Reading a Nanobody Interface, One Mutation at a Time

The surface covered by the binder in these notes has three parts. One face of a helix offers a mixed patch: a glutamate and an aspartate, both negatively charged, with an alanine, an asparagine and a greasy phenylalanine among them. Beside it lie strands that contribute a histidine, a tyrosine, an arginine, a serine and a lysine. The chain then runs into a flexible, glycine-rich tail that ends near another lysine. A binder therefore meets acidic, basic, greasy and nearly featureless ground within one footprint.

The target is a Tox-ART-HYD1 domain-containing protein from bacteria, and the binder is a nanobody, a single antibody domain that makes its contacts mostly through three loops, CDR1, CDR2 and CDR3. Every structure and every binding effect described here was computed, not measured. Residues are numbered sequentially along each chain as shown, not by an antibody scheme.

Target sequence: MGGDTGKQSLYHYTNEKGANGIFDSNQLNPSLKANNPKDVRYGDGQYLSDIAPETKTPAQLAKQFINVPNKYKYTHYVEIDVSGLEVIKGRDGVFVIPNETALDLIGRIVRSGKVGGK

Starting binder sequence: QVKLEESGGGSVQTGGSLRLTCAASGRTSDIFVFGWFRQAPGKEREFVSGIIVDFGRTGYADSVKGRFTISRDNAKNTVDLQMNSLKPEDTAIYYCAADFSFYGNWGEENFKYWGQGTQVTVSS

In silico complex, binder last:
Amino acid sequence: MGGDTGKQSLYHYTNEKGANGIFDSNQLNPSLKANNPKDVRYGDGQYLSDIAPETKTPAQLAKQFINVPNKYKYTHYVEIDVSGLEVIKGRDGVFVIPNETALDLIGRIVRSGKVGGK
Amino acid sequence: QVKLEESGGGSVQTGGSLRLTCAASGRTSDIFVFGWFRQAPGKEREFVSGIIVDFGRTGYADSVKGRFTISRDNAKNTVDLQMNSLKPEDTAIYYCAADFSFYGNWGEENFKYWGQGTQVTVSS
Repeated sequence: MGGDTGKQSLYHYTNEKGANGIFDSNQLNPSLKANNPKDVRYGDGQYLSDIAPETKTPAQLAKQFINVPNKYKYTHYVEIDVSGLEVIKGRDGVFVIPNETALDLIGRIVRSGKVGGK
Repeated sequence: QVKLEESGGGSVQTGGSLRLTCAASGRTSDIFVFGWFRQAPGKEREFVSGIIVDFGRTGYADSVKGRFTISRDNAKNTVDLQMNSLKPEDTAIYYCAADFSFYGNWGEENFKYWGQGTQVTVSS
């Protein structure tokens, strides 16, 4: 592995409580089909997006991700370096790291902020 | 764009206290992180304290822990630095900084917006 120094980053979108929790634990919990069969379409794992937080509003992200505009679910982001991890594309704008347990984010958090803060 | 203005600097004796205020204007609703930095003559600028606005999470340089407290007033778009038990080593120009993103550390290279600074002088 020696790539062009191009890091593979994807974004986790969440609310304020979720983002703060990630900073408390340095972990990202998986979405599990057993808990959310309708929302976990591409297997158990960490769900991420390549949509940049500067390009959409929270409502637009919710429409993209769950097909219902909602300005409260996706207000914050954490940009995560996924280099070396198995990442599967589910659909446009939706990616999954297959996993049944929490993902360790030590050394992987690139930045965080509010959606639309640019 | 964001503009930052520091106030509250001045001269105090060792053991004294000062409260610095950073007032933000412009695109203040987008600010995610504030920091205080300081620079003594002939030295590099160094981190003092910072706060992630939405989370209320704070950071402090080891040299100021227990003596300085950062706090934020959301309604006024201000960030304060309460400085207690001041020492001559705290003498410096203090700068407020802000950014729309937190990059996982308090490095000055991560802050886009900077104030002009306010002088703090601590005498024996």

In the starting model, CDR2 faced the helix. The binder's Phe55 lay against Glu16, Ala19, Asn20 and Phe23 of the target, Arg57 paired with the target's Asp24, and Asp54 paired with its Lys114. CDR1 and CDR3 covered the strand from Arg111 to Lys114 and the tail beyond it. Each design below was compared with the parent sequence, meaning the best binder found up to that point.

The first design changed CDR3. The binder bearing Y103K was predicted to stick to the target far worse than the parent sequence did. In the parent, the binder's Tyr103 rested its aromatic ring against the target's Arg111. The model gave no reliable position for Lys103, so its new contacts cannot be described. A likely reason for the loss is charge: lysine brings a positive group to a spot beside a positively charged arginine. The parent sequence was kept.

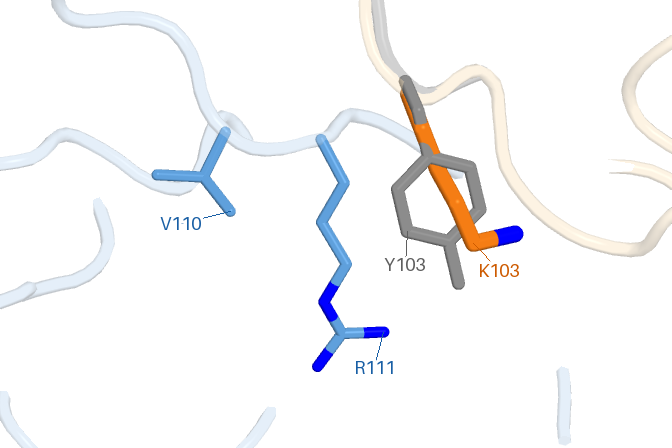
Close-up of Y103K with the target's Val110 and Arg111, the old side chain in gray, the new one in orange and the target's residues in blue. Here and below, any dashes link polar atoms that lie close in one sampled model; some don't hold up in repeat predictions, and the text doesn't count them.

The next design moved to CDR2. R57M was predicted to weaken binding to the target. The binder's Arg57 had been doing three things in the parent: hydrogen bonding to the target's Asn20, lying against Phe23, and forming a salt bridge with Asp24. Met57 kept no steady contact with the target. Methionine is greasy and uncharged, so it cannot replace the salt bridge to an aspartate, which probably accounts for much of the loss. Arg57 stayed in the parent sequence.

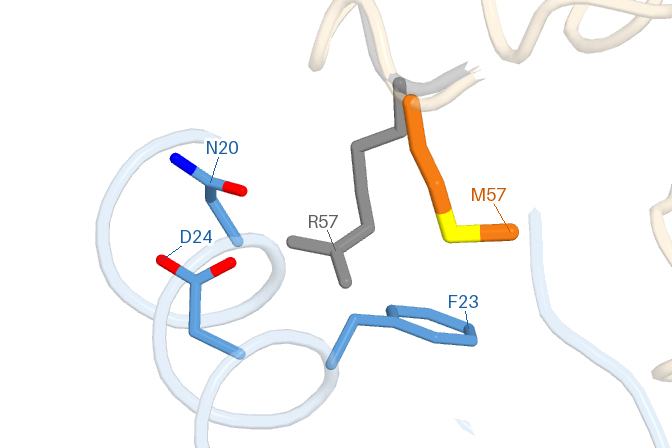
Close-up of R57M with the target's Asn20, Phe23 and Asp24.

The third design carried two mutations, one in CDR1 and one in CDR2. For this binder, F32W and R57K together were predicted to hinder binding severely. The binder's Phe32 had covered the target's Ser112, Gly113 and Lys114, while Arg57 held Asn20, Phe23 and Asp24 as before. Neither new side chain could be placed with any confidence. Tryptophan is still aromatic and lysine is still positively charged, so the broad chemistry was preserved at both positions, and the contacts do not explain why the result was so poor. Nor can the loss be divided between the two mutations. The parent sequence was unchanged.

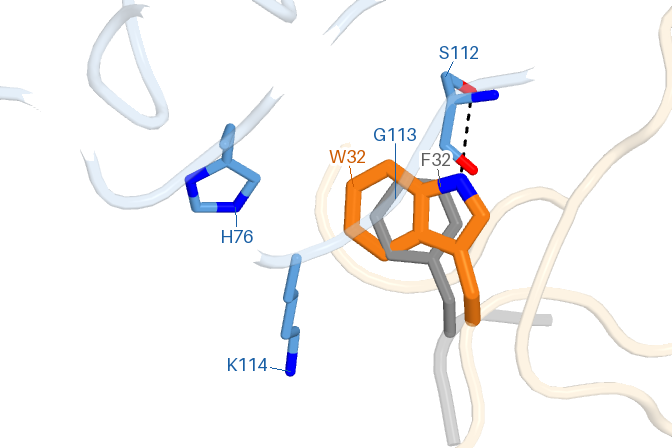
Close-up of F32W with the target's His76, Ser112, Gly113 and Lys114.

The fourth design changed the same two positions in another way. For the variant with F32N and R57H, we would have expected binding to be far weaker than the parent sequence's. The contacts at stake were the same: Phe32 over the target's Ser112, Gly113 and Lys114, and Arg57 on Asn20, Phe23 and Asp24. Again the model offered no trustworthy position for either replacement. Asparagine is small and polar where phenylalanine was large and greasy, which may have cost cover over the strand, but the share of each mutation remains unknown. Both original residues were retained.

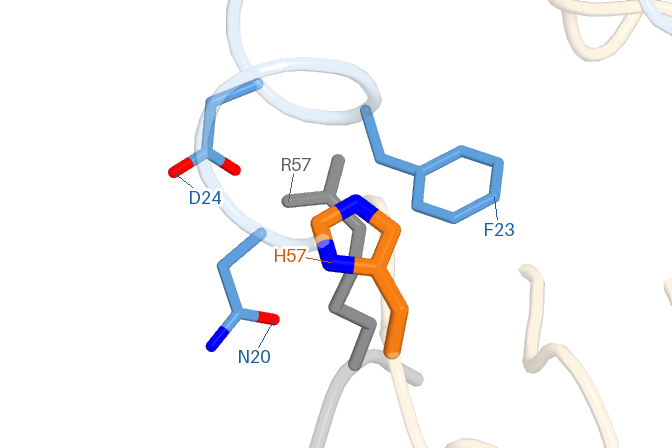
Close-up of R57H with the target's Asn20, Phe23 and Asp24.

The fifth design altered two phenylalanines in CDR3. Note: F100D and F102L together were expected to weaken the complex with the target greatly. In the parent, the binder's Phe100 lay against the target's Lys118. Phe102 touched Phe23 on the helix, and its backbone hydrogen bonded with the backbone of Ser112. The positions of Asp100 and Leu102 were both uncertain in the model. An aspartate near Lys118 might have looked attractive on charge alone, so the result is a useful caution, although the pair does not show which mutation did the harm. One plausible factor is the loss of greasy, aromatic surface at both sites. The parent sequence stood.

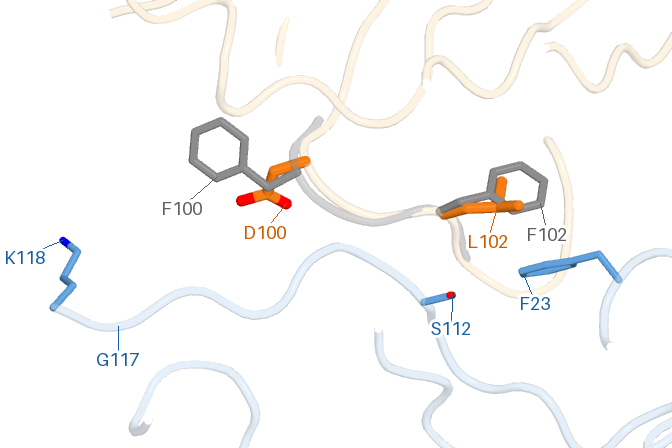
Close-up of F102L and F100D with the target's Phe23, Ser112, Gly117 and Lys118.

The sixth design made a subtle swap in CDR2. When D54N was introduced, the modelled complex with the target was weaker. The binder's Asp54 was in a mixed position. It hydrogen bonded to the target's His76 and formed a salt bridge with Lys114, but it also sat close to Glu16, which carries the same negative charge. Asn54 kept the hydrogen bond to His76 and the contact with Glu16, and the binder's Arg57 gained a hydrogen bond to the backbone of Phe23. What disappeared was the salt bridge with Lys114. Since asparagine is nearly the same size as aspartate but has no charge, losing that pairing probably outweighed any relief beside Glu16. Asp54 was kept.

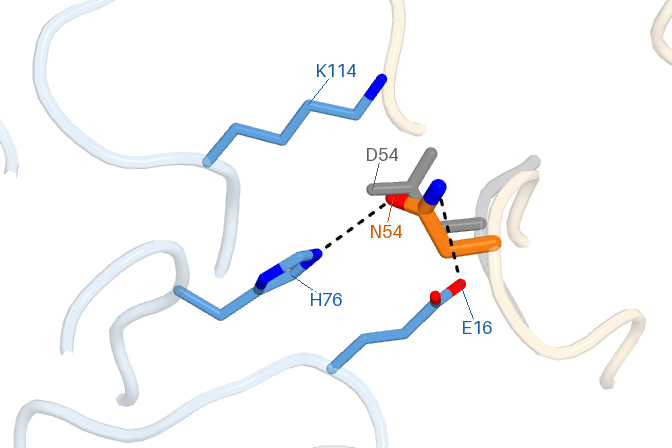
Close-up of D54N with the target's Glu16, His76 and Lys114.

The seventh design returned to Tyr103. The binder bearing Y103L was predicted to stick to the target worse than the parent sequence did. Where Tyr103 had rested against the target's Arg111, Leu103 made only slight contact with Val110 and Arg111. Changes appeared elsewhere too: the binder's Asp54 moved away from Glu16, and Ser101 lost its hydrogen bond to Tyr77. Leucine is greasy but smaller than tyrosine and has no aromatic ring, so it probably covers the arginine less well. Tyr103 remained in the parent sequence.

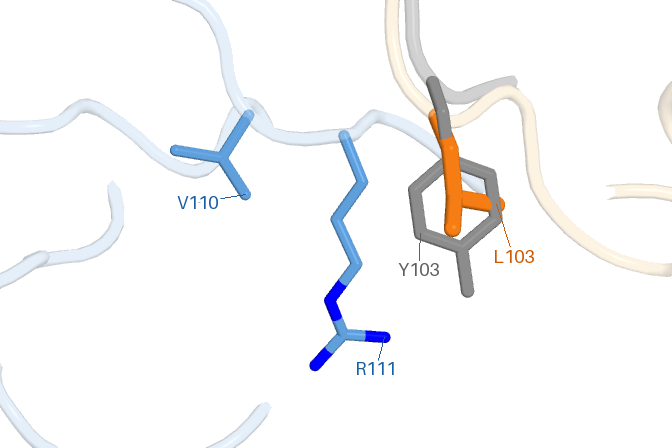
Close-up of Y103L with the target's Val110 and Arg111.

The eighth design changed CDR1 where it meets the glycine-rich tail. D30Y was predicted to strengthen binding to the target. The binder's Asp30 had touched only Gly117, whereas Tyr30 lay against both Gly116 and Gly117. Several other contacts came with it: the backbone of Ile31 hydrogen bonded to Lys114, Phe100 reached Gly117, and Ser101 hydrogen bonded to Arg111. Glycines have no side chains to grip, so a broad aromatic residue probably suits them better than a small charged one. D30Y was carried forward, and the parent sequence now had Tyr30.

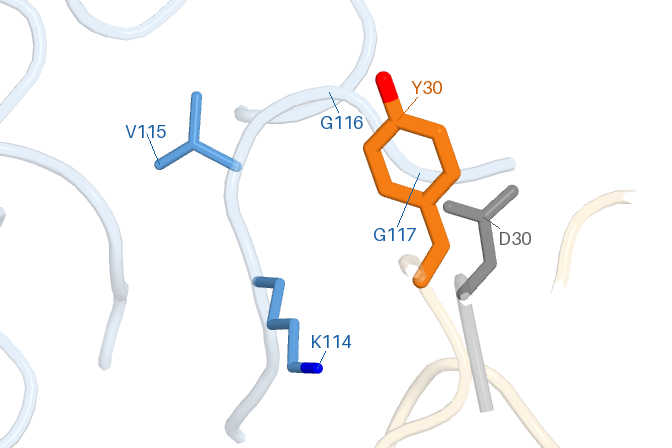
Close-up of D30Y with the target's Lys114, Val115, Gly116 and Gly117.

The ninth design concerned a CDR3 residue away from the contact surface. For this binder, E108A was predicted to be roughly binding-neutral. Glu108 had no steady contact with the target, and neither did Ala108. Removing a charged side chain that does no work at the interface would be expected to matter little, and that is what the model suggested. The mutation was not carried forward.

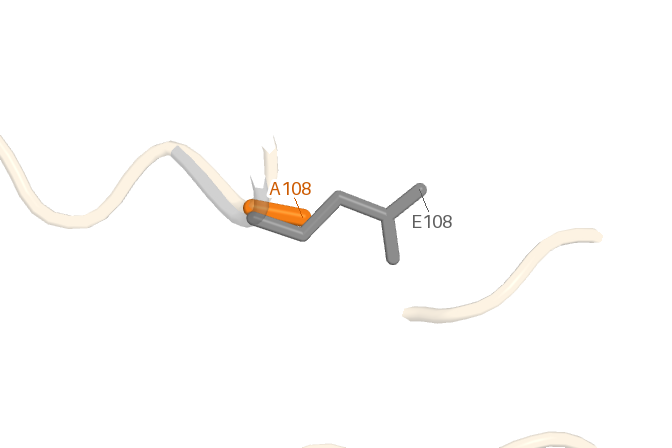
Close-up of E108A, with no target residue close enough to be drawn.

The tenth design made a conservative change, also in CDR3. For the D99E variant, we would have expected binding to be about on par with the parent sequence's. Asp99 had no steady contact with the target, and Glu99 gained none. The charge was the same and only the length differed, so a small effect is unsurprising. The backbone hydrogen bond from the binder's Ile31 to Lys114 did vanish, yet the prediction hardly moved, which hints that this bond counts for little by itself. Asp99 was kept.

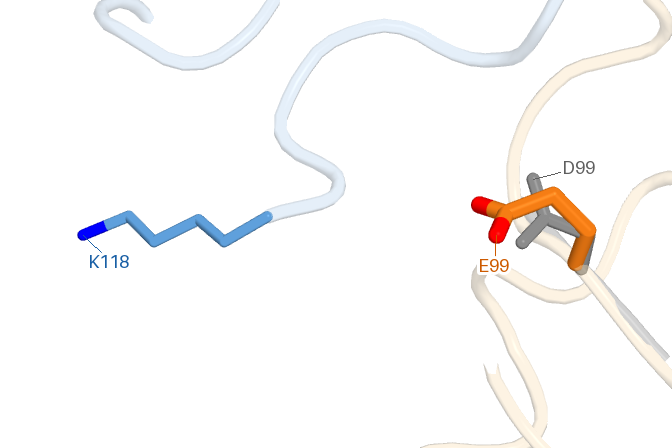
Close-up of D99E with the target's Lys118.

The eleventh design changed two neighbours in CDR2. Note: D54W and F55E together were expected to weaken the complex with the target greatly. Before the change, the binder's Asp54 bonded with His76 and Lys114 while sitting near Glu16, and Phe55 covered Ala19, Asn20 and Phe23 on the helix. The model could place neither Trp54 nor Glu55 reliably. The pair removes a negative charge that had a lysine partner and puts another where a greasy ring had faced the helix, which probably suits neither site. How much each mutation contributed cannot be told. The parent sequence was unchanged.

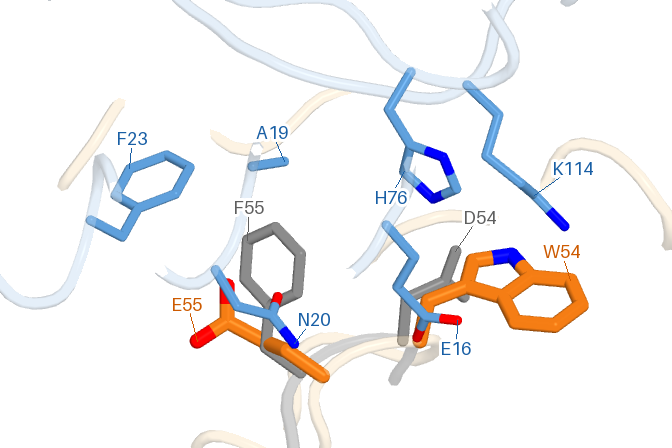
Close-up of D54W and F55E with the target's Glu16, Ala19, Asn20, Phe23, His76 and Lys114.

The twelfth design went back to position 100 in CDR3. When F100I was introduced, the modelled complex with the target was tighter. This is a puzzling result, because the visible contacts shrank. Phe100 had touched the target's Gly117 and Lys118, while Ile100 touched only Lys118. The backbone hydrogen bond from Ile31 to Lys114 and the one from Ser101 to Arg111 were also lost. Isoleucine stays greasy while being smaller than phenylalanine, but the contacts do not explain the gain. F100I was carried forward, joining D30Y in the parent sequence.

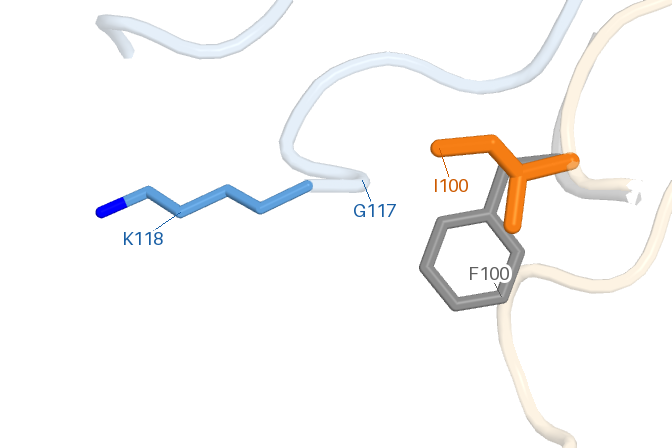
Close-up of F100I with the target's Gly117 and Lys118.

The thirteenth design combined a CDR1 mutation with a CDR3 mutation. The binder bearing Y30L and Y103N was predicted to stick to the target far worse than the parent sequence did. Tyr30 had covered Gly116 and Gly117, but Leu30 reached only Gly116. Tyr103 had rested against Arg111, and Asn103 made only faint contact with Ile109, Val110 and Arg111. The binder's Ile100 also lost its hold on Lys118, and Ser101 lost its hydrogen bond to Tyr77. The backbone bond from Ile31 to Lys114 returned, without rescuing the prediction. Both mutations replace an aromatic ring with something smaller, a probable weakness, but this design alone cannot separate them. Both tyrosines were kept.

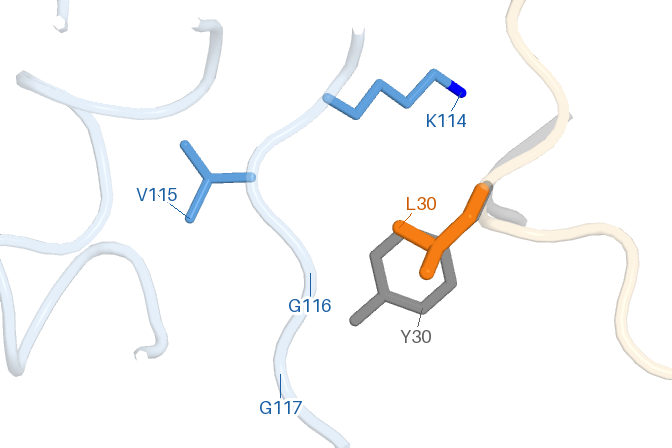
Close-up of Y30L with the target's Lys114, Val115, Gly116 and Gly117.

The fourteenth design tested one half of that pair. Y30L alone was predicted to weaken binding to the target greatly. Leu30 again touched Gly116 but not Gly117, and Ile100 again lost its contact with Lys118. So this mutation is enough for a large predicted loss without any change at Tyr103, though the extra effect of Y103N remains unclear. Leucine is greasy but lacks tyrosine's broad ring, which is probably what the glycines miss. Tyr30 stayed.

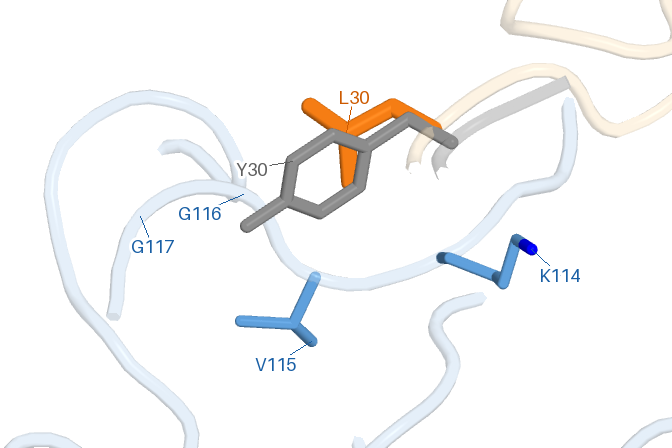
Close-up of Y30L on its own with the target's Lys114, Val115, Gly116 and Gly117.

The fifteenth design revisited position 102. For this binder, F102I was predicted to hinder binding. Phe102 had touched the target's Phe23 and shared a backbone-to-backbone hydrogen bond with Ser112. Ile102 kept both and added side-chain contact with Ser112, while the binder's Phe32 gained contact with His76. The contact list therefore gives no reason for a loss. One possibility is that an aromatic ring suits the target's Phe23 better than a branched aliphatic chain. Phe102 was retained.

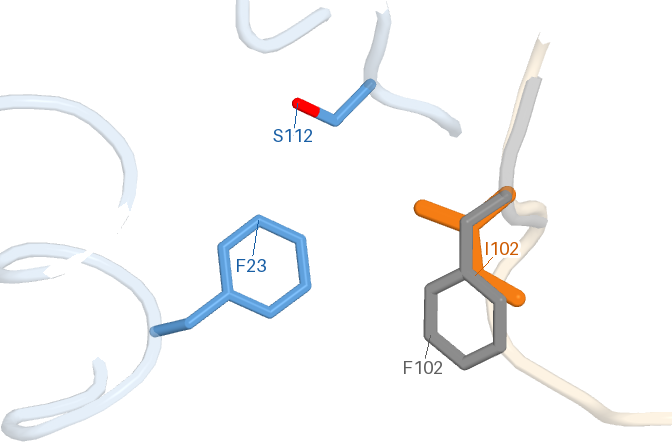
Close-up of F102I with the target's Phe23 and Ser112.

The sixteenth design paired a CDR1 mutation with a CDR3 mutation. For the variant with F34M and S101A, we would have expected binding to be stronger than the parent sequence's. Position 34 had no steady contact with the target before or after. Ser101 had hydrogen bonded to Tyr77, while Ala101 made only light contact with Tyr77, Arg111 and Ser112. Nearby, the binder's Asp54 shifted its contact from Glu16 towards Lys114, a better match of charge that may have helped. The two mutations were never separated, so neither can be credited. Both were carried forward.

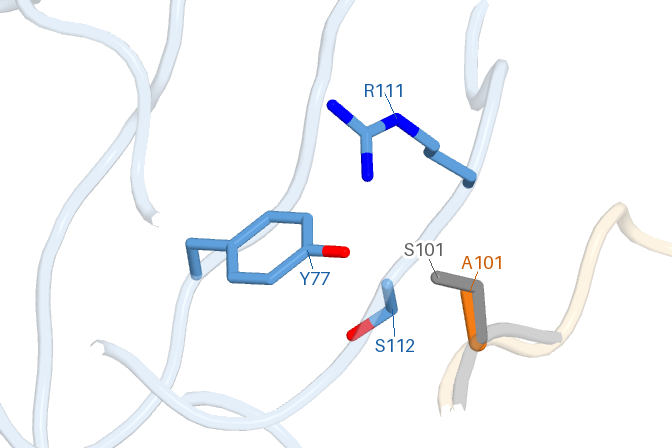
Close-up of S101A with the target's Tyr77, Arg111 and Ser112.

That design was the best overall, and it was predicted to bind far better than the starting binder. It differs from the start by D30Y, F34M, F100I and S101A.

Best binder sequence: QVKLEESGGGSVQTGGSLRLTCAASGRTSYIFVMGWFRQAPGKEREFVSGIIVDFGRTGYADSVKGRFTISRDNAKNTVDLQMNSLKPEDTAIYYCAADIAFYGNWGEENFKYWGQGTQVTVSS

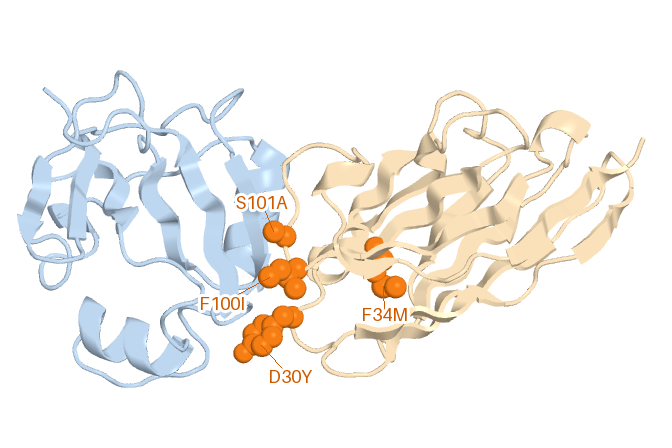
The whole final complex, with the target in pale blue, the binder in pale orange and the side chains that differ from the start shown as orange spheres.

What does this target want from a binder? On the helix, the predictions favor a greasy aromatic residue at position 55, over Ala19, Asn20 and Phe23, although its one replacement came together with a change at position 54. They favor arginine at 57, where it can pair with Asp24. Methionine was predicted to be worse, while lysine and histidine were tried only alongside changes at Phe32. At 54, the predictions favor a negative charge that can reach Lys114, despite the nearby Glu16.

Along the strand and tail, tyrosine was favored at 103 against Arg111, and a positive charge there is best avoided. Tyrosine was also favored at 30, over Gly116 and Gly117, where both aspartate and leucine fared worse. Phenylalanine was favored at 102, and probably at 32, where the alternatives were tried only in pairs. Position 100 accepts a smaller greasy residue, with isoleucine preferred to phenylalanine. Aspartate there looks unwise, though it was tried only together with F102L.

A last lesson is about counting. Some hydrogen bonds, such as those made by Ile31 and Ser101, came and went without tracking the predictions, and two of the favored changes lost visible contacts. The predictions favor matching charge, size and aromatic character at the key positions over simply collecting more contacts.